A methionine sat in the middle of this site, on a target loop that continued through a tryptophan, a leucine and a threonine. The target was a nucleotidyltransferase family protein from a Chloroflexota bacterium, and the binder a 66-residue, two-helix minibinder. All structures and outcomes here came from computational prediction, and real binding may differ.

Target sequence: MTEDAAGVFDPIAIIRVLNEHRVRFVVIGGIAAGVQGAMWLTTDLDLVYARDRQDLTHLAAALAALDAEPIGLPSGVTVKLDERSLASGSVWTLKTRFGRLDLLDEPAPGLTYTSLAASARTIHGSATYPVASVDHLIAMNRTAGRPKDAGHLELLERVAQELRRDPPDERGD

Starting binder: SMIESLTKDFFKFLKENIEEMIEEAKEAIKKGSKEEFEKVVKKYTQIIINNTKLLIHNLEIALQEQ

Predicted complex (target, then binder):
């Protein structure tokens, strides 16, 4: 059984566990982009988490409930996903019982939980969760610099152009 | 509209995913590896299933704006 061949990926189930444990976060990456209207094929859930002591305690409990384990550690190295580790780490690539989860501190300069949350769009429905603004998603994709990011950036910029032409709240006024 | 964009983008990437699967499956056939062929099909099938669920989720959100 390999992660890329057999893995169930249920990001809504991950989000529900995070919410049950009162974790504060903002969804980024492909899941957030799709919600904003720029969809590409996605195999993990990416998020930026709040890093106050209480938040890290809640996150550690949520990760335990998800059976989360880091991926790609050197042989013989173990890292516990506890408050102390989560406070010091900047990127965590994890497998969980509901699929792949990436936790980030600062995916682009100045874009931490606090700045992302200030402009986040809250989704309501089968789960409630905040997603990063399109402008923030663009900034992250420019910083990432991977070859596939150029195509993703094009989709995001198309969505941003549409929002400037027809902003949602103008029609409600 | 967001619904049109989501649907068009999804089918574009779905087509690319199927094309990649076909190329990888051809390589498994050249090697005579039934095991590799089955891994390829399973891998791409799971990607399609998971992302179809994401498409449905995103469309449901878009329809709530109606």
């Amino acid at each position: 059984m390999t992660e890329d061949a057999a893995g169930v990926f249920d990001p809504i189930a991950i989000i529900r566990v995070l919410n049950e444990h009162r974790v504060r976060f903002v969804v980024i990456g492909g899941i957030a982009a799709g919600v904003q209207g720029a969809m590409w094929l996605t195999t993990d859930l990416d998020l930026v988490y709040a890093r106050d002591r209480q938040d890290l305690t809640h996150l550690a409990a949520a990760l335990a409930a998800l059976d989360a384990e880091p991926i790609g550690l050197p042989s013989g190295v173990t890292v516990k996903l506890d408050e102390r580790s989560l406070a010091s780490g900047s990127v965590w690539t994890l497998k969980t019982r509901f699929g792949r989860l990436d936790l980030l501190d600062e995916p682009a300069p100045g874009l931490t939980y606090t700045s992302l949350a200030a402009s986040a769009r809250t989704i309501h429905g089968s789960a409630t969760y905040p997603v990063a603004s399109v402008d923030h998603l663009i900034a992250m994709n420019r910083t990432a610099g991977r070859p596939k990011d150029a195509g993703h950036l094009e989709l995001l910029e198309r969505v941003a152009q549409e929002l400037r032409r027809d902003p949602p709240d103008e029609r409600g006024d | 509209s967001m619904i049109e964009s989501l649907t068009k983008d999804f089918f574009k990437f779905l087509k690319e995913n199927i094309e990649e699967m076909i190329e990888e499956a051809k390589e498994a056939i050249k090697k005579g590896s039934k095991e590799e062929f089955e891994k390829v099909v399973k891998k791409y099938t799971q990607i399609i299933i998971n992302n179809t669920k994401l498409l449905i989720h995103n469309l449901e959100i878009a329809l709530q704006e109606q």

That methionine was M39. The binder's first helix lay along the target's G37–L41 loop and reached R158, while its second ran from the target's F9 past M39 and G34 to R121. Each design was built on, and compared with, the best so far, called the reference.

## Design 1: L55F

L55F left predicted binding about the same. On the binder's second helix, phenylalanine rested against the target's M39 as leucine had, so the ring found no new partner. The starting binder remained the reference.

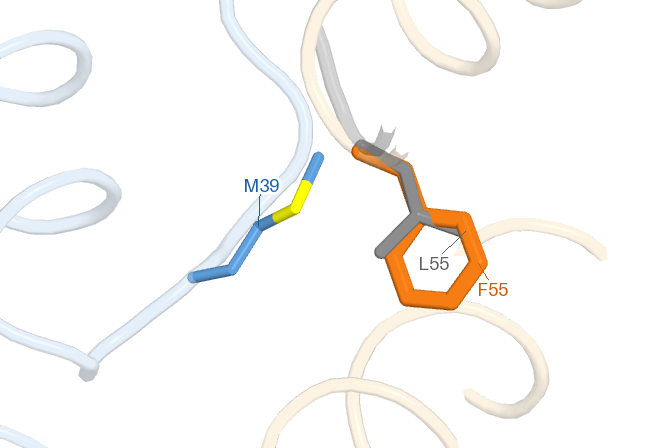
L55F beside M39, with the old side chain gray, the new one orange and target residues blue. Dashes in these pictures mark polar contacts in a single prediction; the description keeps to bonds found in a majority of the models.

## Design 2: L55V

With L55V, the binder was predicted to bind far worse. Valine still touched M39, but the binder's F10 lost that methionine and N17 lost the target's L41, despite new contacts elsewhere. A short, β-branched side chain probably filled the space poorly and suited the helix less.

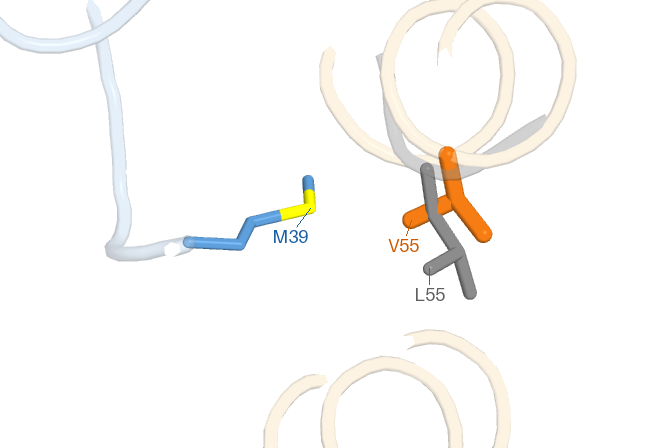
L55V and the target's M39.

## Design 3: M2R

M2R made little predicted difference. At the start of the first helix, arginine kept methionine's contact with the target's G37. It also brought a positive charge near the target's R121, apparently at little cost.

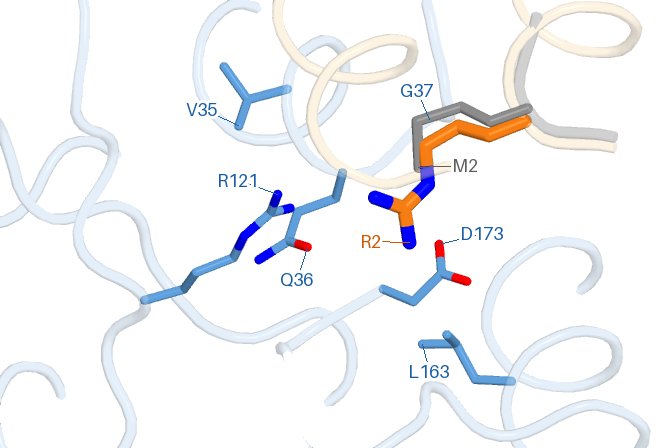
M2R near the target's Q36, G37 and R121.

## Design 4: L54M

L54M was predicted to bind worse. Methionine retained leucine's contact with the target's I31 and added P11, so the contacts alone did not explain the decline. Ordering a more flexible chain may have cost more than it returned.

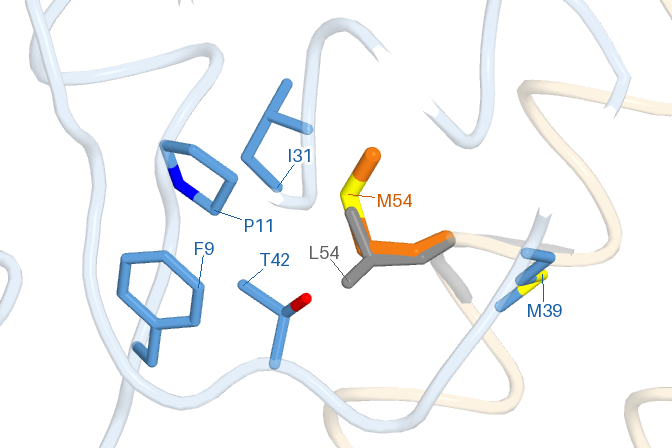
L54M among the target's F9, P11, I31 and T42.

## Design 5: F10L

F10L also weakened predicted binding. From the first helix, phenylalanine had covered the target's M39 and L41, whereas leucine held no steady contact. It probably lacked the ring's reach.

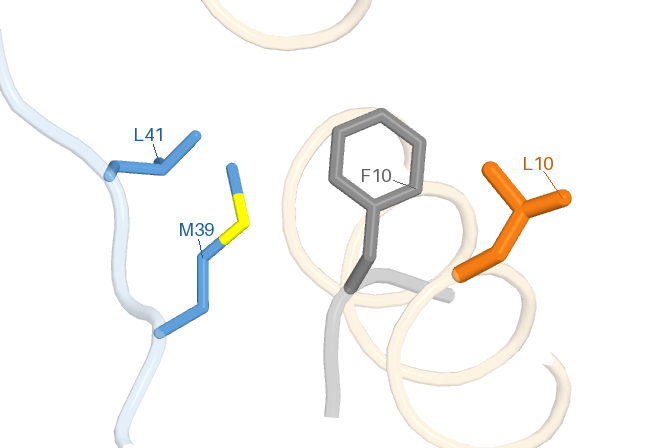
F10L opposite the target's M39 and L41.

## Design 6: N17W+K43F

N17W+K43F was predicted to bind about as well as the reference. Tryptophan took over asparagine's contact with the target's L41, and phenylalanine met the target's M1, A5 and A6, where lysine had held nothing steadily. This extra hydrophobic contact brought no net benefit.

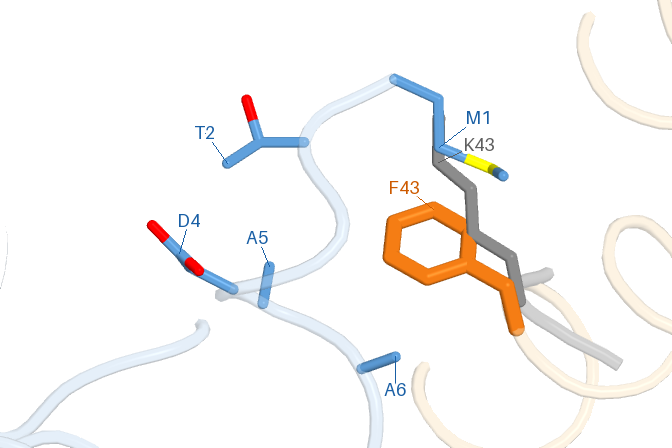
K43F by the target's M1, A5 and A6.

## Design 7: N51Q

N51Q was predicted to bind better and became the reference. Asparagine, on the second helix, had touched the target's L41 and hydrogen-bonded to the T42 backbone. Glutamine kept both, touched M39 and bonded to the W40 backbone too. Its extra methylene probably brought the amide within reach of more of the loop. The binder's D9 also gained a backbone hydrogen bond to M39, although F10 and F13 shed some contacts.

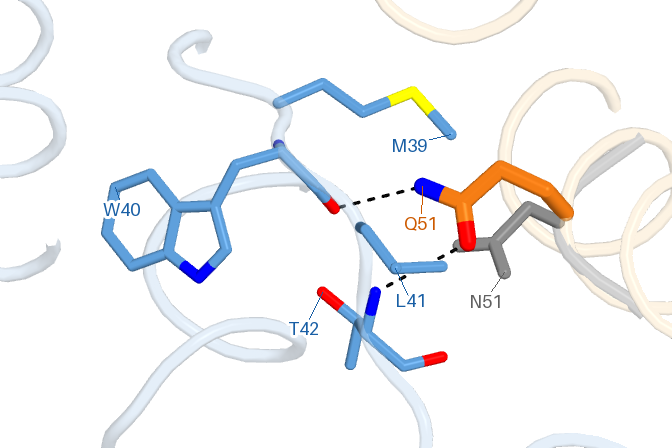
N51Q along the target's M39, W40, L41 and T42.

## Design 8: F13M

Predicted binding hardly moved with F13M. Methionine lay against the target's L41 as the ring had, suggesting that this first-helix position did not need an aromatic. The binder's F10 regained M39, while Q51 lost M39 and its bond to W40.

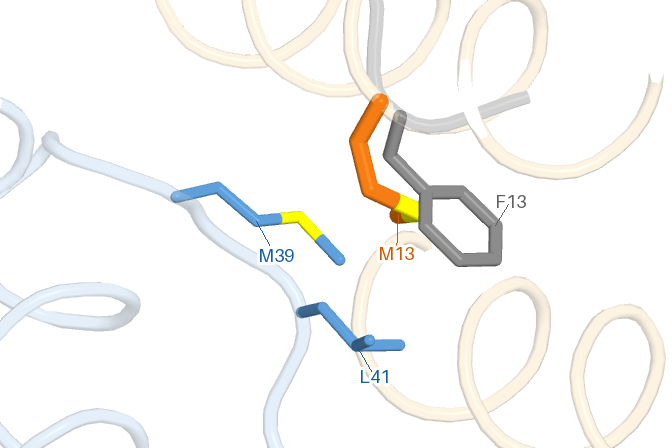
F13M facing the target's M39 and L41.

## Design 9: L55N

L55N was predicted to bind far worse. Asparagine only grazed M39, and the binder's I61 lost the target's V35. A small polar amide was probably a poor partner for methionine, even with the binder's F10 and F13 now touching that residue.

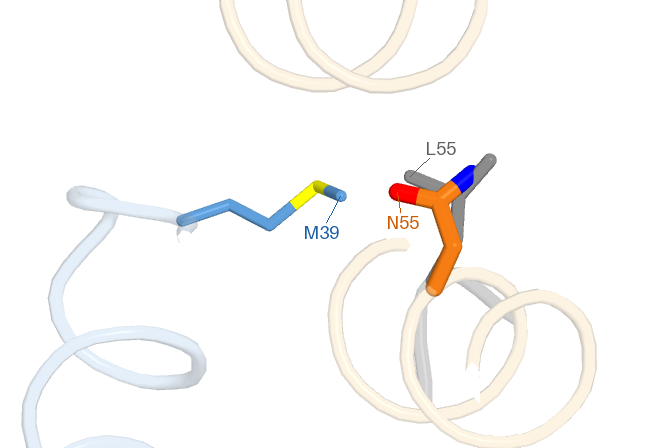
L55N next to the target's M39.

## Design 10: S5N+N58F

The pair S5N+N58F was predicted to bind better and was carried forward. On the first helix, serine had only brushed the target, whereas asparagine lay against R158 and hydrogen-bonded to E162. On the second, phenylalanine kept the old contacts with the target's G34 and V35 and added I31 and M39. Glycine's lack of a side chain plausibly left room for a ring among these hydrophobic residues. Neither swap was tried alone, so the credit could not be divided.

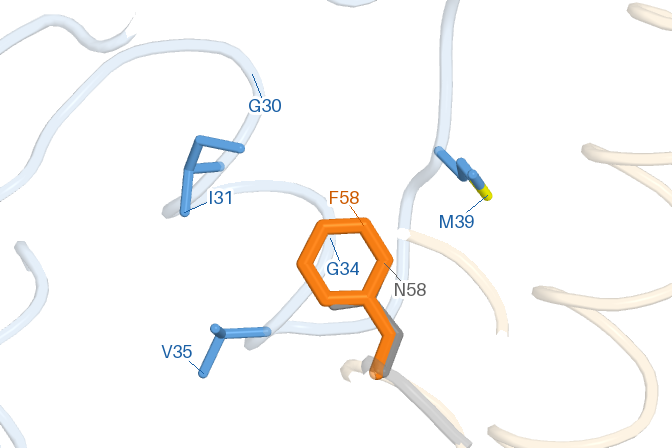
N58F over the target's I31, G34, V35 and M39.

## Design 11: L54Y

For L54Y, predicted binding was far worse. Leucine had nestled among the target's P11, I31 and T42; tyrosine kept P11 and T42 but exchanged I31 for F9. As with methionine earlier, a longer side chain seemed to fit less well than compact leucine.

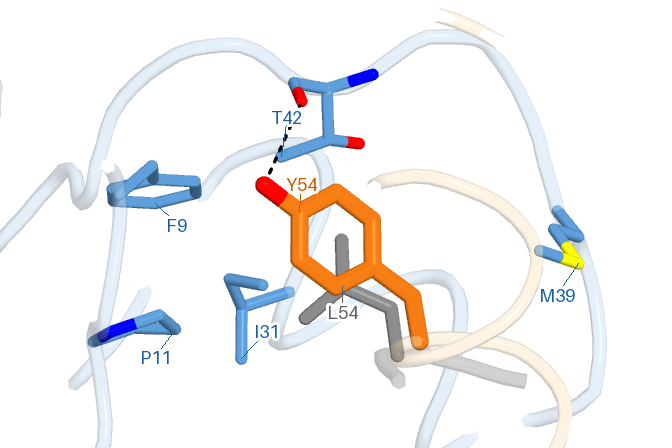
L54Y amid the target's F9, P11, I31 and T42.

## Design 12: L55F

L55F, repeated on the newer reference, again left predicted binding essentially unchanged. Either side chain met the target's M39, consistent with a need for hydrophobic bulk more than one exact shape.

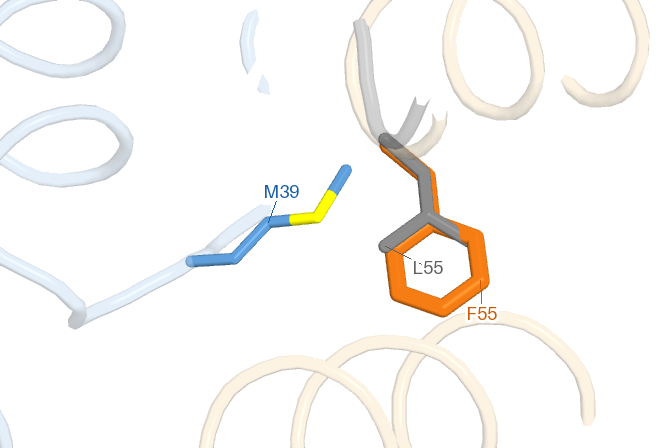
L55F against the target's M39.

## Design 13: L55M+I61Y

L55M+I61Y was predicted to bind worse. Methionine preserved the contact with M39. Tyrosine kept isoleucine's contact with the target's I123, added V35 and hydrogen-bonded to R121, but the binder's E65 lost its salt bridge to that arginine and Q46 lost the target's G7. Either swap could have been responsible.

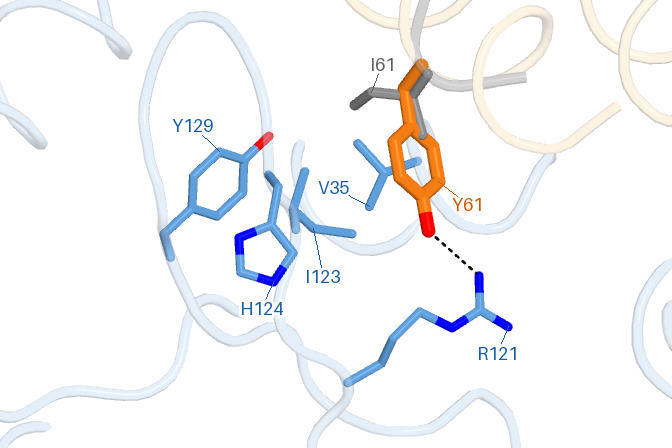
I61Y near the target's V35, R121 and I123.

## Design 14: F10W+N50I

F10W+N50I lowered predicted binding. Tryptophan still met M39, and isoleucine still met the target's F9, but it could not make asparagine's hydrogen bond to the G7 backbone. The binder's Q51 also lost its bond to W40. Those losses may have mattered, though the swaps were not separated.

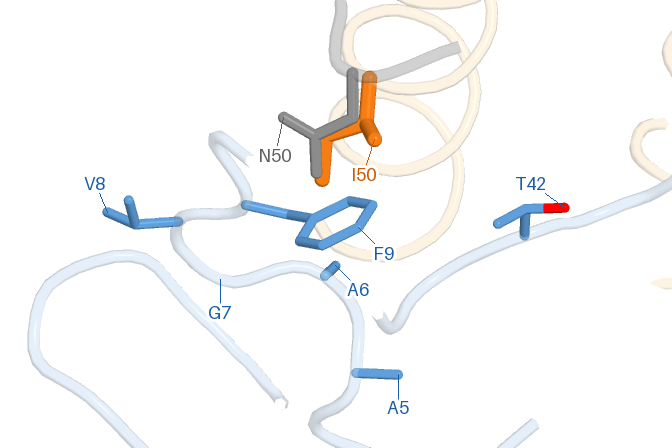
N50I beside the target's G7, V8 and F9.

## Design 15: F10M+E20P

F10M+E20P was likewise predicted to bind worse. Methionine made only glancing contact with M39, where phenylalanine had sat firmly. Glutamate had just skimmed the target's M1, and proline made no steady contact. Poorer packing, a proline disturbing the first helix, or both could have been the cause.

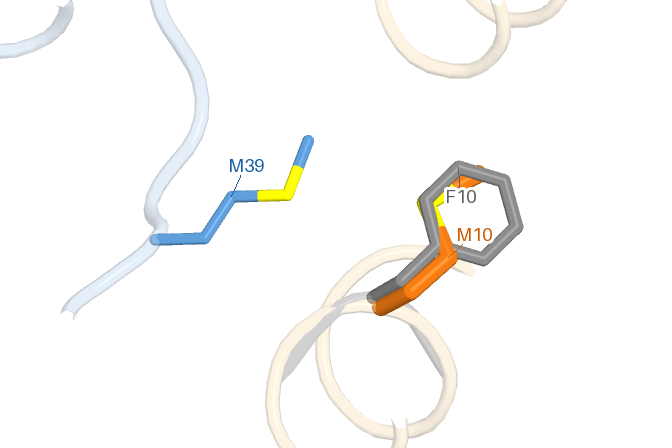
F10M across from the target's M39.

## Design 16: F13V

F13V was predicted to bind better, making it the new reference. Valine touched the target's W40 as well as L41, phenylalanine's only partner. The binder's D9, L54 and I61 gained the target's L155, F9 and V35, respectively, although Q51 lost its bond to W40. A smaller side chain may have let the helices settle closer, which the longer methionine had apparently not allowed.

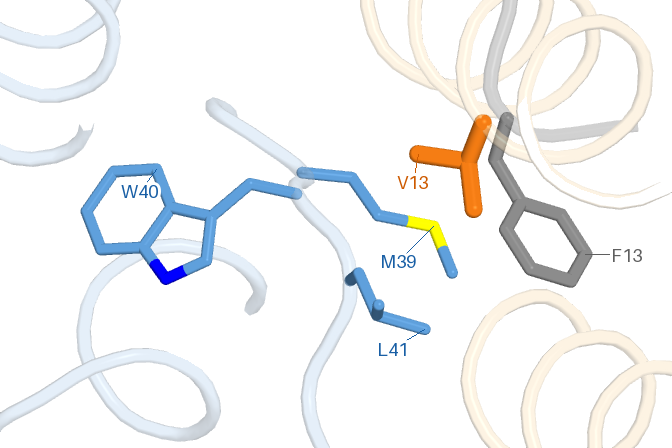
F13V at the target's M39, W40 and L41.

## Design 17: T45S

T45S had no clear effect on predicted binding. Neither side chain at this second-helix position made steady contact with the target, so losing a methyl group probably mattered little.

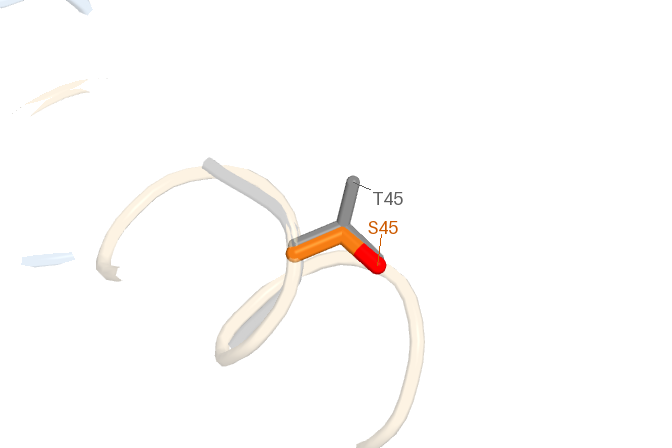
T45S, with no target residue close enough to draw.

## Design 18: Q51F+H57A

Q51F+H57A was predicted to bind far worse. Phenylalanine spread over the target's M39, W40 and L41 but gave up glutamine's bond to the T42 backbone. Alanine lost histidine's packing against the target's I12 and Y129, along with its hydrogen bond to Y129. Added hydrophobic contact seemingly failed to replace these polar anchors, though their separate shares remained unknown.

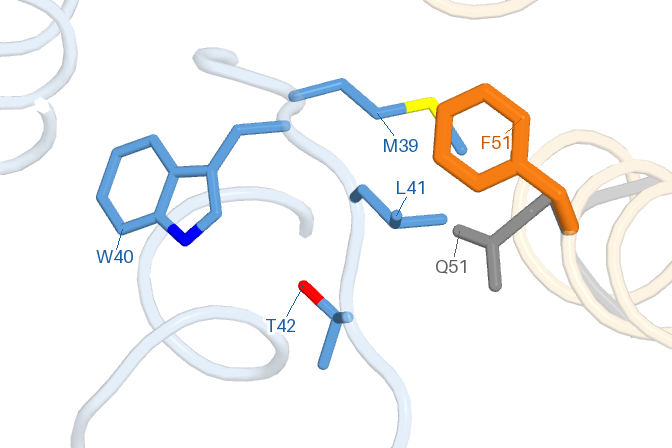
Q51F against the target's M39, W40, L41 and T42.

## Design 19: E65R

With E65R, predicted binding stayed about level. Near the binder's C-terminus, glutamate's salt bridge to the target's R121 gave way to contact between like-charged arginines. That tolerance suggested the bridge contributed little, and the reference was kept.

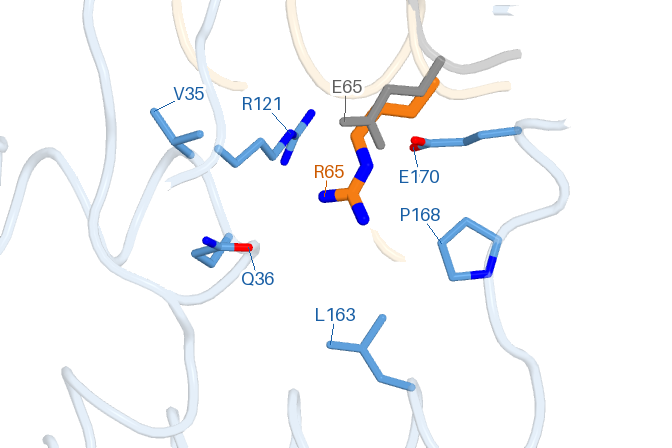
E65R near the target's V35, Q36 and R121.

## What this target wants

The best binder was design 16, carrying S5N+F13V+N51Q+N58F. It was predicted to bind far better than the start, with a confidently modelled interface.

Final binder: SMIENLTKDFFKVLKENIEEMIEEAKEAIKKGSKEEFEKVVKKYTQIIINQTKLLIHFLEIALQEQ

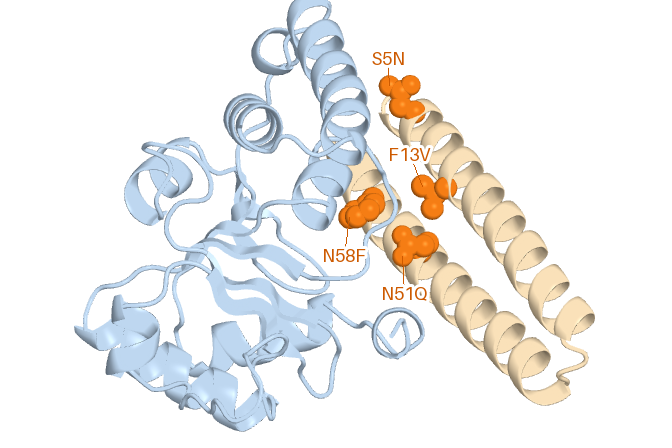
The final complex, with the target pale blue, the binder pale orange and side chains changed from the start as orange spheres.

The predictions favored hydrophobic side chains fitted around the target's M39 and I31: phenylalanine at binder position 10, leucine at 54, and leucine or phenylalanine at 55. Position 13 did best with a small valine against the target's W40 and L41. Phenylalanine at 58, over the target's G34, was favored together with asparagine at 5, bonded to E162.

Around that core, the predictions favored glutamine at binder position 51, whose amide reached the target's T42 backbone. The binder's N50 and H57, bonded to the target's G7 and Y129, looked worth keeping, though each was changed only in a pair. Binder positions 2, 45 and 65 tolerated the swaps tried. The changes to avoid were small or polar residues at 55, longer ones at 54, loss of the ring at 10 and, less certainly, trading hydrogen bonds for hydrophobic contact.